# A nanobody against a DUF771 domain

A tryptophan sits on a strand of the DUF771 domain-containing protein from Sporolactobacillus. Along with a phenylalanine, a leucine and an isoleucine, it forms a hydrophobic patch bordered by charged side chains, and this patch was the site of a nanobody design run.

Target: MPDVQVIVDNQFLAQEVDKVIGQRLSDMGVGTYWTMQRLEYETGHKRDWIKDHILSDPALFREPRPIAKIVKGQWLFRAKGMSEHLDKLFDQL

Starting nanobody: QVQLVESGGGLVRTGGSLRLSCAASGSISNIIFMKWYRQAPGLQREWIATISRKGAVDYASSVEGRFTGSRENEETVYLYLNNLEPEDTAVYYCEVQLFDDFRFYWGQGTQVTVSS

Modelled complex:
């Protein structure tokens, strides 16, 4: 079930923030952080698949420099770390 | 919407062992990790272990080799504390990481006291 508290404006704002962050990272040529939308694009899979098959590895969350975390209600991923993780997953397919 | 209950703490001598339990209830289907933390008096809360839905466990270096985490089922995880030392004395807390919710959920904690 979707969590729809006082979120109609927040969901719209989150979508706009995702677009701006994604564009800024793309403009820099080497993204520092990916959003969930970018991870969906890079993997070809939707959020639920990513939850079950990528975010299942607790090493992505290891302190003090996690590769994956939620910031202000949005998933963010370190681009280099996630790319390396995806390469490893691909080799294991 | 998630409630957590830690249990299994107690008083034990140096070198002893305990098994801690964390049981989650409520809207648990979105849990991706269940985590163990501890806090000794006057110190900052310390991350101990993270247990995934599939049972994979990542440990802090301070406890690796002595503590073992495991998942019983979707709602319950354990932390086996072995070779306990007085510096392991702390309140141990369970926390959950949800996929779509950035709120923090944790329990009241369970006290572990290690005597010399």
């Amino acid at each position: 079930m979707p969590d729809v508290q006082v979120i109609v404006d927040n969901q719209f704002l989150a979508q706009e923030v995702d677009k701006v962050i994604g564009q800024r990272l793309s403009d820099m040529g080497v993204g520092t952080y990916w959003t969930m939308q970018r991870l969906e694009y890079e993997t070809g899979h939707k959020r639920d698949w990513i939850k079950d098959h990528i975010l299942s590895d607790p090493a992505l969350f290891r302190e003090p420099r996690p590769i994956a975390k939620i910031v202000k209600g949005q998933w963010l991923f370190r681009a280099k770390g996630m790319s390396e993780h995806l390469d490893k997953l691909f080799d294991q397919l | 919407q998630v409630q957590l209950v830690e249990s299994g703490g107690g008083l034990v001598r140096t070198g002893g062992s305990l098994r801690l339990s964390c049981a989650a209830s409520g809207s648990i289907s979105n849990i991706i990790f269940m985590k163990w933390y501890r806090q000794a008096p006057g110190l900052q809360r310390e991350w101990i272990a993270t247990i995934s839905r599939k049972g994979a466990v990542d440990y802090a270096s301070s406890v690796e080799g002595r503590f073992t985490g495991s998942r019983e089922n979707e709602e319950t995880v354990y932390l086996y504390l072995n070779n306990l030392e007085p510096e392991d004395t702390a309140v141990y807390y369970c926390e959950v990481q949800l996929f779509d919710d950035f709120r923090f959920y944790w329990g009241q904690g369970t006290q572990v006291t290690v005597s010399s």

Numbering is sequential along each chain, not by an antibody scheme. All structures and outcomes here were computed, and none was confirmed by experiment.

At the start, the nanobody's Phe99 lay among the target's Met36, Arg47, Lys51, Leu55 and Trp75. CDR1 reached the target's Phe61, while CDR2 covered its Pro58. Each mutant was built from, and compared with, the best design so far, called the working design.

## Around the target's Pro58 and Phe61

The first mutant combined Ser52 to Gln, Asp58 to Tyr and Asp101 to His, and it ranked lower. It could not be placed reliably on the target. Ser52 and Asp58 had both rested against the target's Pro58, and tyrosine cannot reproduce Asp58's salt bridge to the target's Arg62, but the cause remained uncertain.

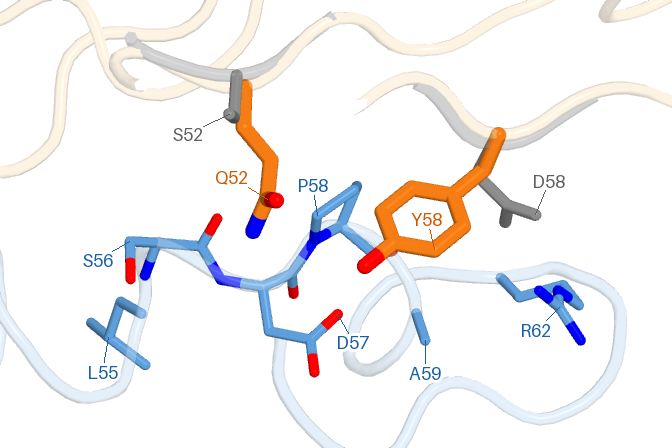
Asp58 to Tyr and Ser52 to Gln, overlaid on the earlier pose near Pro58 and Arg62, with old side chains gray, new ones orange and target residues blue. The close-ups each come from a single predicted structure, whose polar contacts are dashed; the discussion ignores those that don't recur across predictions.

Phe33 to Val greatly improved predicted binding and entered the working design. Valine still touched the target's Phe61, while the nanobody's Lys35 gained a hydrogen bond to that residue's backbone and Tyr37 gained one to the target's Glu63. The smaller side chain probably let these neighbors approach.

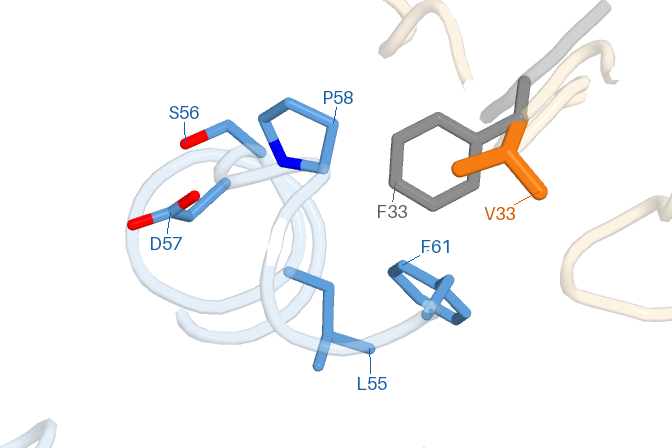
Phe33 to Val beside the target's Leu55, Pro58 and Phe61.

## The three CDR loops

With Ala56 to Arg, Leu98 to Ser and Phe102 to Pro, predicted binding was essentially unchanged, and the mutant was not kept. Arg56 added a salt bridge to the target's Asp57, whereas Pro102 retained the target's Gly73 but lost Ile70. Position 98 only grazed the surface either way.

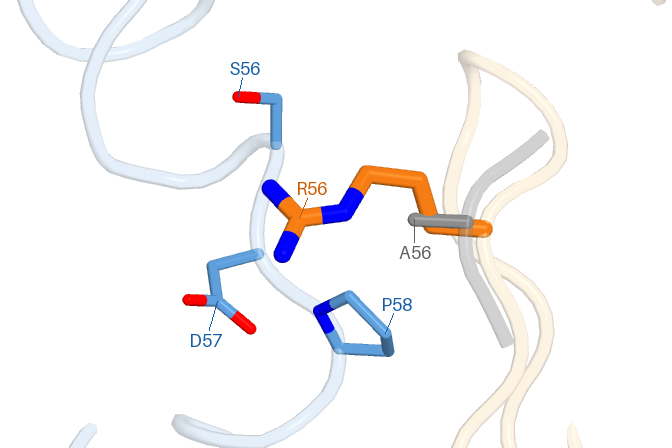
Ala56 to Arg beside the target's Asp57 and Pro58.

Ile32 to Leu, together with Ala56 to Arg and Phe102 to Pro, was predicted to be harmful. The bridge to the target's Asp57 formed again, but Leu32 no longer reached the target's Lys51. The nanobody's Asn30 and Arg53 also lost polar links to that helix, which may have contributed.

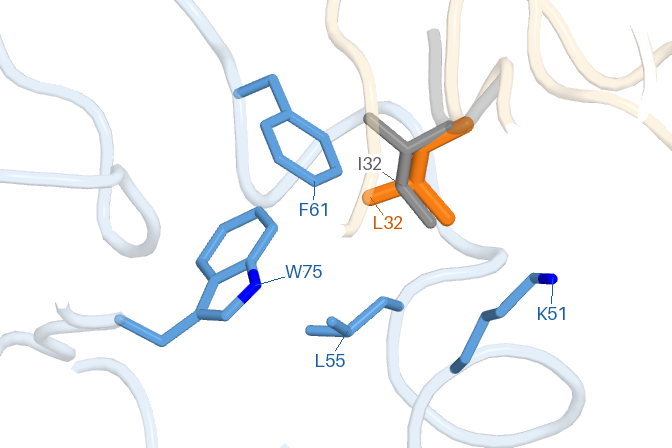
Ile32 to Leu among the target's Lys51, Leu55, Phe61 and Trp75.

Next came Ala56 to Arg, Asp101 to Glu and Phe102 to Pro. The modelled interface improved, and all three were carried forward. Arg56 paired with the target's Asp57, and Pro102 extended phenylalanine's footprint on Ile70 and Gly73 to the target's Gln74 and Trp75. Glu101 made no lasting contact, so it was unclear why this combination outdid its relatives.

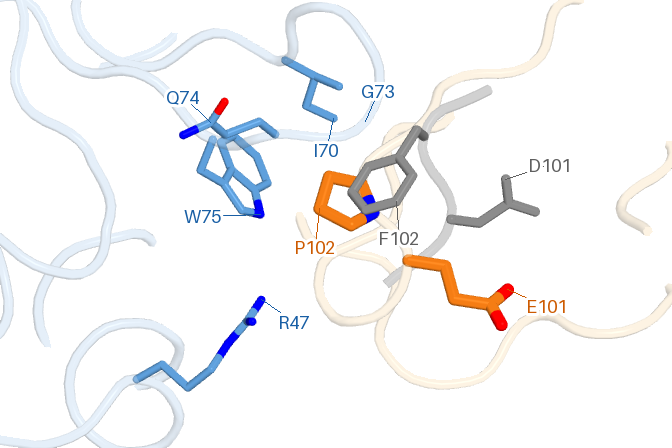
Phe102 to Pro and Asp101 to Glu near the target's Ile70, Gly73, Gln74 and Trp75.

Lys35 to Ile, Gln97 to Tyr, Leu98 to Ile and Pro102 to Trp were together predicted to destabilize the complex severely. Tyr97 touched more of the target than glutamine had, but Trp102 lost proline's hold on the strand. Ile35, being nonpolar, gave up both the hydrogen bond to the target's Phe61 and a salt bridge to its Glu63.

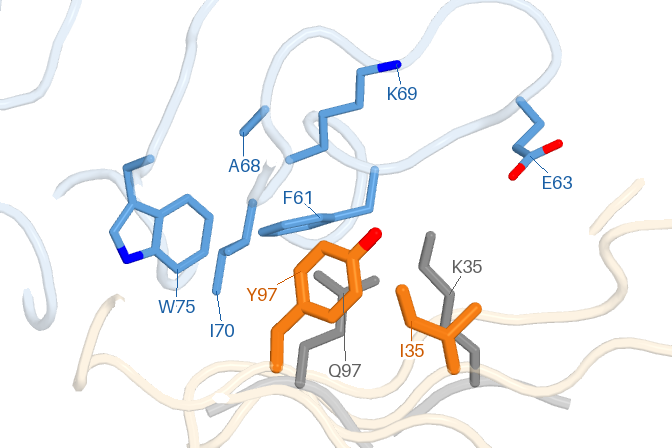
Gln97 to Tyr and Lys35 to Ile near the target's Phe61, Glu63, Ile70 and Trp75.

## From the target's Lys51 to Arg62

A mutant with Ile32 to Leu, Lys54 to Leu and Pro102 to Ala ranked much lower. Leu32 again missed the target's Lys51, Leu54 lacked lysine's hydrogen bond to the target's Asp52 backbone, and Ala102 reached only the target's Ile70. Any of these losses could have mattered.

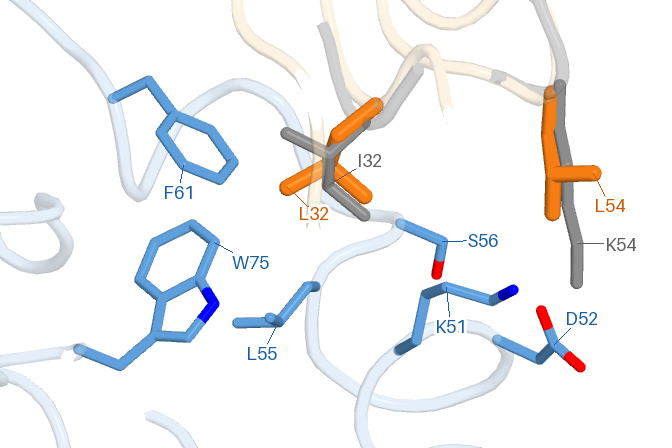
Ile32 to Leu and Lys54 to Leu near the target's Lys51, Asp52 and Ser56.

Asp58 to Tyr, Phe99 to Tyr and Arg103 to Tyr sharply reduced predicted binding, leaving no trustworthy model of the complex. Arg103 had been peripheral, so the likelier problems were removing the charge opposite the target's Arg62 or adding a hydroxyl within Phe99's largely nonpolar pocket.

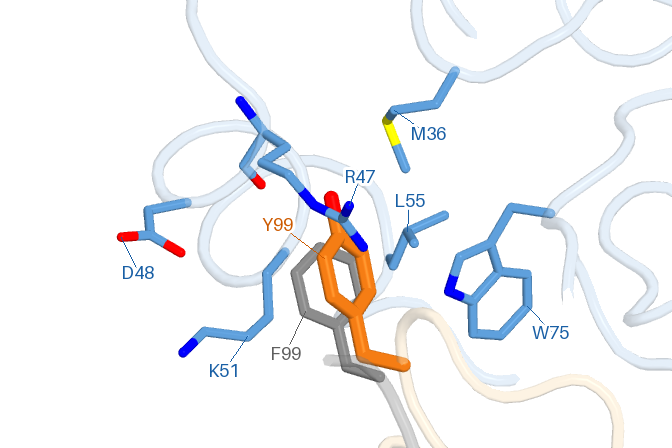
Phe99 to Tyr, overlaid on the earlier pose among the target's Met36, Arg47, Leu55 and Trp75.

Ile32 to Phe, made alone, was predicted to be very harmful. The ring met the same target residues as isoleucine: Lys51, Leu55, Phe61 and Trp75. However, the nanobody's Lys35, Tyr37 and Phe99 lost packing against the target's Phe61, Glu63 and Met36, respectively, as though the extra bulk propped the surfaces apart.

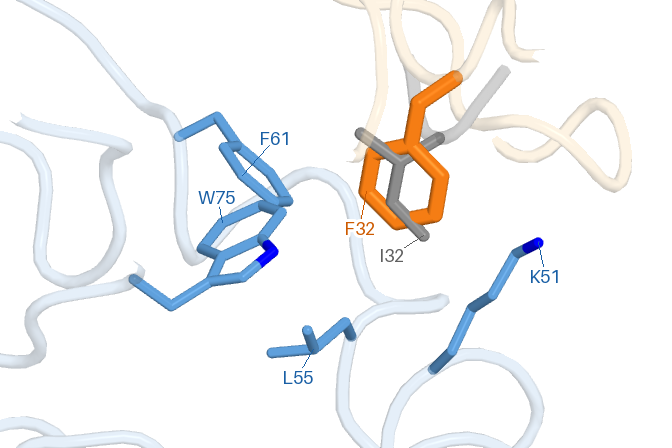
Ile32 to Phe among the target's Lys51, Leu55, Phe61 and Trp75.

With Asp58 to Glu, the modelled interface deteriorated badly. Glutamate preserved the salt bridge to the target's Arg62 and added contact with its Ala59. Yet the nanobody's Lys35 and Phe99 lost hydrogen bonds to the target's Phe61 and Arg47, suggesting that one extra methylene shifted the whole fit.

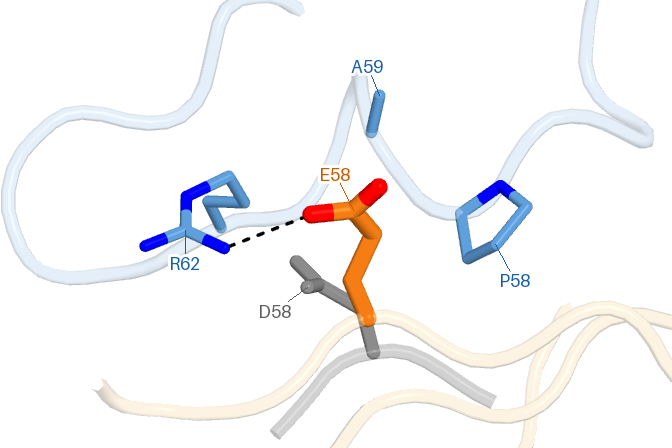
Asp58 to Glu beside the target's Pro58, Ala59 and Arg62.

## The hydrophobic patch and the Ser56 loop

Ile32 to Leu, Ser52 to Thr, Gln97 to Leu and Leu98 to Ser were jointly predicted to stabilize the complex, and this became the working design. Where glutamine had touched only the target's Ile70, Leu97 also met Phe61 and Trp75, a natural match for a hydrophobic side chain. Thr52 kept serine's contacts, and Ser98 stayed marginal. Leu32 still missed the target's Lys51, so that loss was tolerable here.

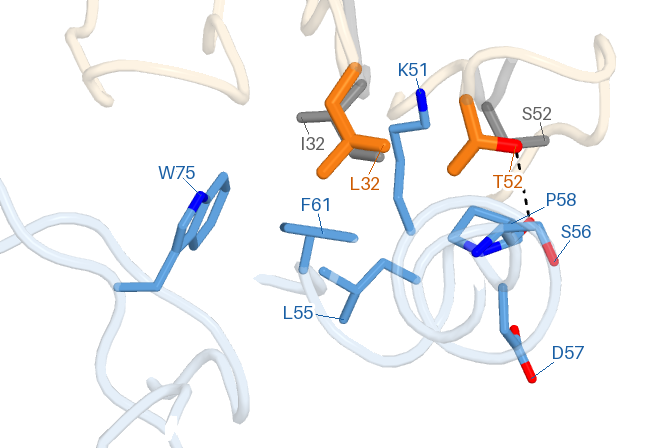
Ile32 to Leu and Ser52 to Thr near the target's Leu55, Ser56, Pro58 and Trp75.

Leu97 to Val reduced predicted binding. Valine held on to the target's Trp75 but lost Phe61 and Ile70, apparently being too short to span the patch.

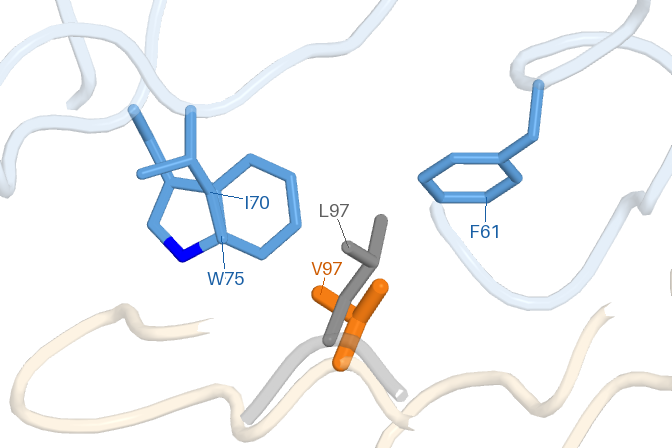
Leu97 to Val facing the target's Phe61, Ile70 and Trp75.

Thr52 to Val was predicted to be harmless, though threonine was retained. Valine dropped the hydrogen bond to the target's Ser56 backbone while still fitting against Ser56 and Pro58. Shape seemed to matter more than the hydroxyl.

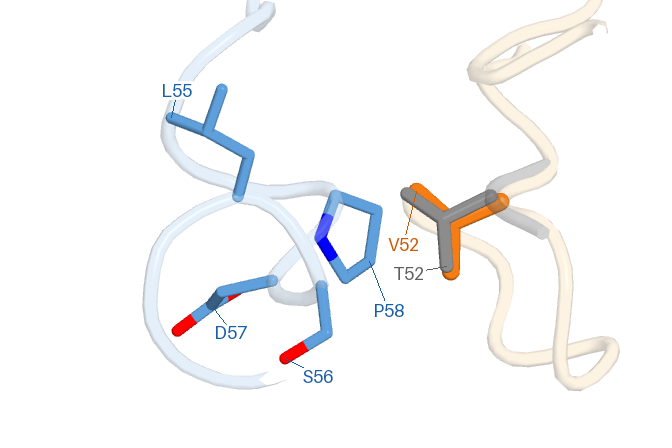
Thr52 to Val beside the target's Ser56 and Pro58.

Returning Pro102 to Phe ranked far lower. The aromatic ring picked up the target's Arg47 but left Ile70 and Gln74, and the nanobody's Asp100 lost a backbone hydrogen bond to Arg47. Compact, rigid proline may shape CDR3 to lie along the strand.

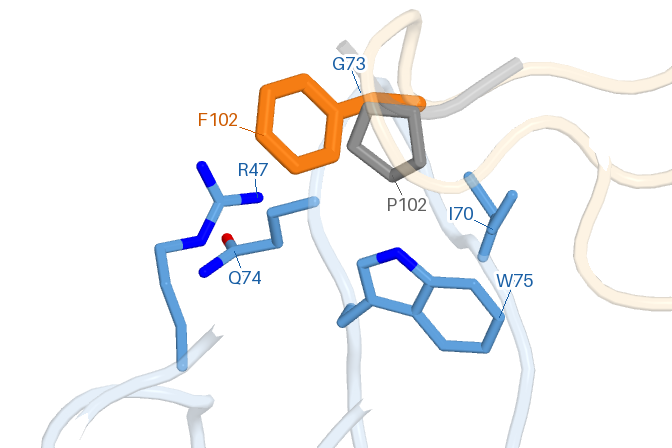
Pro102 to Phe near the target's Arg47, Ile70, Gly73 and Trp75.

Val33 to Phe, Lys54 to Arg and Phe99 to Gly were predicted to be strongly destabilizing as a set. Glycine left Phe99's pocket unfilled, and Arg54 lost the hydrogen bond to the target's Asp52. With the large ring back at position 33, the nanobody's Lys35 also parted from the target's Phe61 and Glu63.

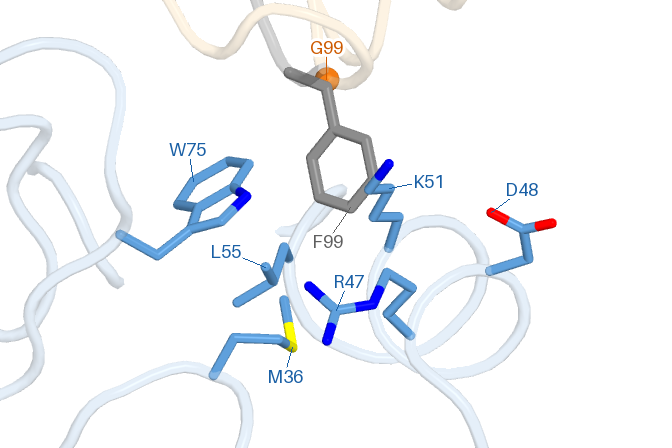
Phe99 to Gly among the target's Met36, Arg47, Lys51, Leu55 and Trp75.

The modelled interface deteriorated with Thr52 to Ser. Serine kept the hydrogen bond to the target's Ser56 but no longer nestled against it. Given valine's result, the branching methyl group looked like the useful feature.

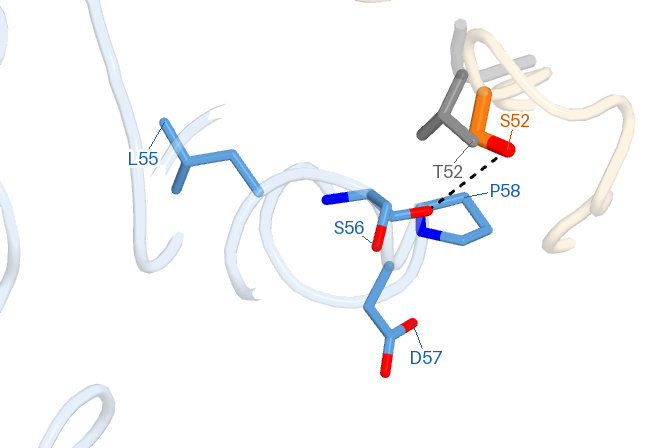
Thr52 to Ser beside the target's Ser56 and Pro58.

## The charged rim

Asn30 to Asp, Asp100 to Asn and Phe104 to Ser were predicted to be helpful, and all joined the working design. Asp30 turned a glancing contact with the target's Lys51 into a salt bridge, and the nanobody's Leu32 now touched Lys51 too. Asn100 lost the backbone bond to the target's Arg47 but removed a negative charge near its Asp48, while Ser104 let go of the target's Ile70. Better charge matching was a plausible explanation, although no replacement was tested alone.

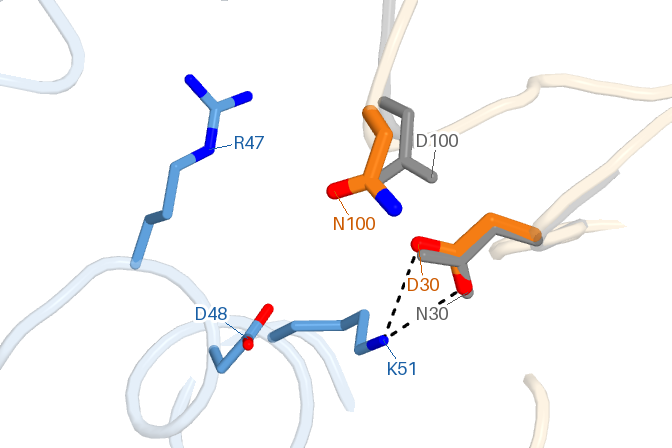
Asp100 to Asn and Asn30 to Asp near the target's Arg47, Asp48 and Lys51.

Arg56 to Gly left predicted binding about the same and was not adopted. The salt bridge to the target's Asp57 vanished, along with most contact with its Pro58, so this pairing apparently contributed little.

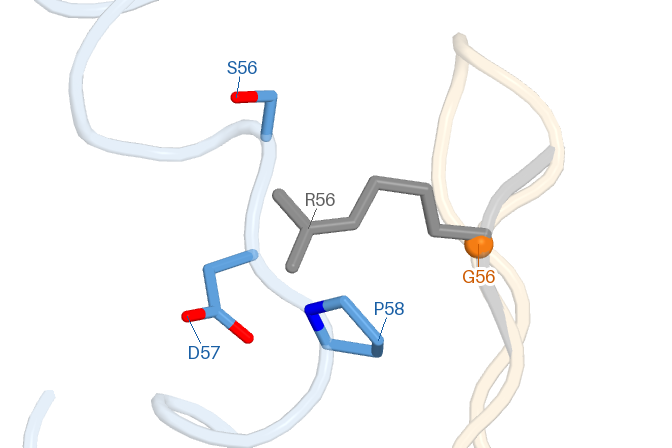
Arg56 to Gly beside the target's Asp57 and Pro58.

## What this target wants

The best design was the one that introduced Asp30, Asn100 and Ser104. It ranked far above the start, with a confidently modelled interface.

Final nanobody: QVQLVESGGGLVRTGGSLRLSCAASGSISDILVMKWYRQAPGLQREWIATITRKGRVDYASSVEGRFTGSRENEETVYLYLNNLEPEDTAVYYCEVLSFNEPRSYWGQGTQVTVSS

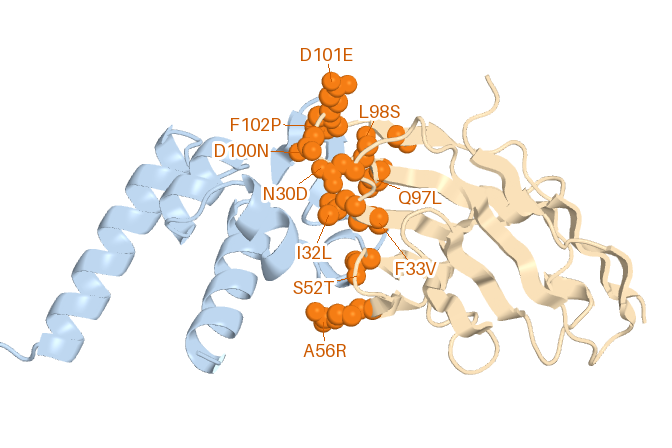
The final complex, with the target pale blue, the nanobody pale orange and side chains that differ from the start as orange spheres.

The predictions favored carefully sized hydrophobic side chains over the target's Leu55, Phe61, Ile70 and Trp75. On the nanobody, that meant leucine or isoleucine at 32, valine at 33, leucine at 97 and proline at 102. Phe99 filled the neighboring pocket, though it was only ever replaced in combination. Position 52 preferred a small branched residue, threonine or valine.

Around that core, the favored design set Asp30 against the target's Lys51, Lys35 against its Phe61 backbone and Glu63, and Asp58 against its Arg62. The salt bridge from position 56 appeared optional.

The predictions argued against aromatic rings at nanobody positions 32, 33 and 102, shorter side chains at 97, serine at 52, and lengthening Asp58 even with its charge preserved.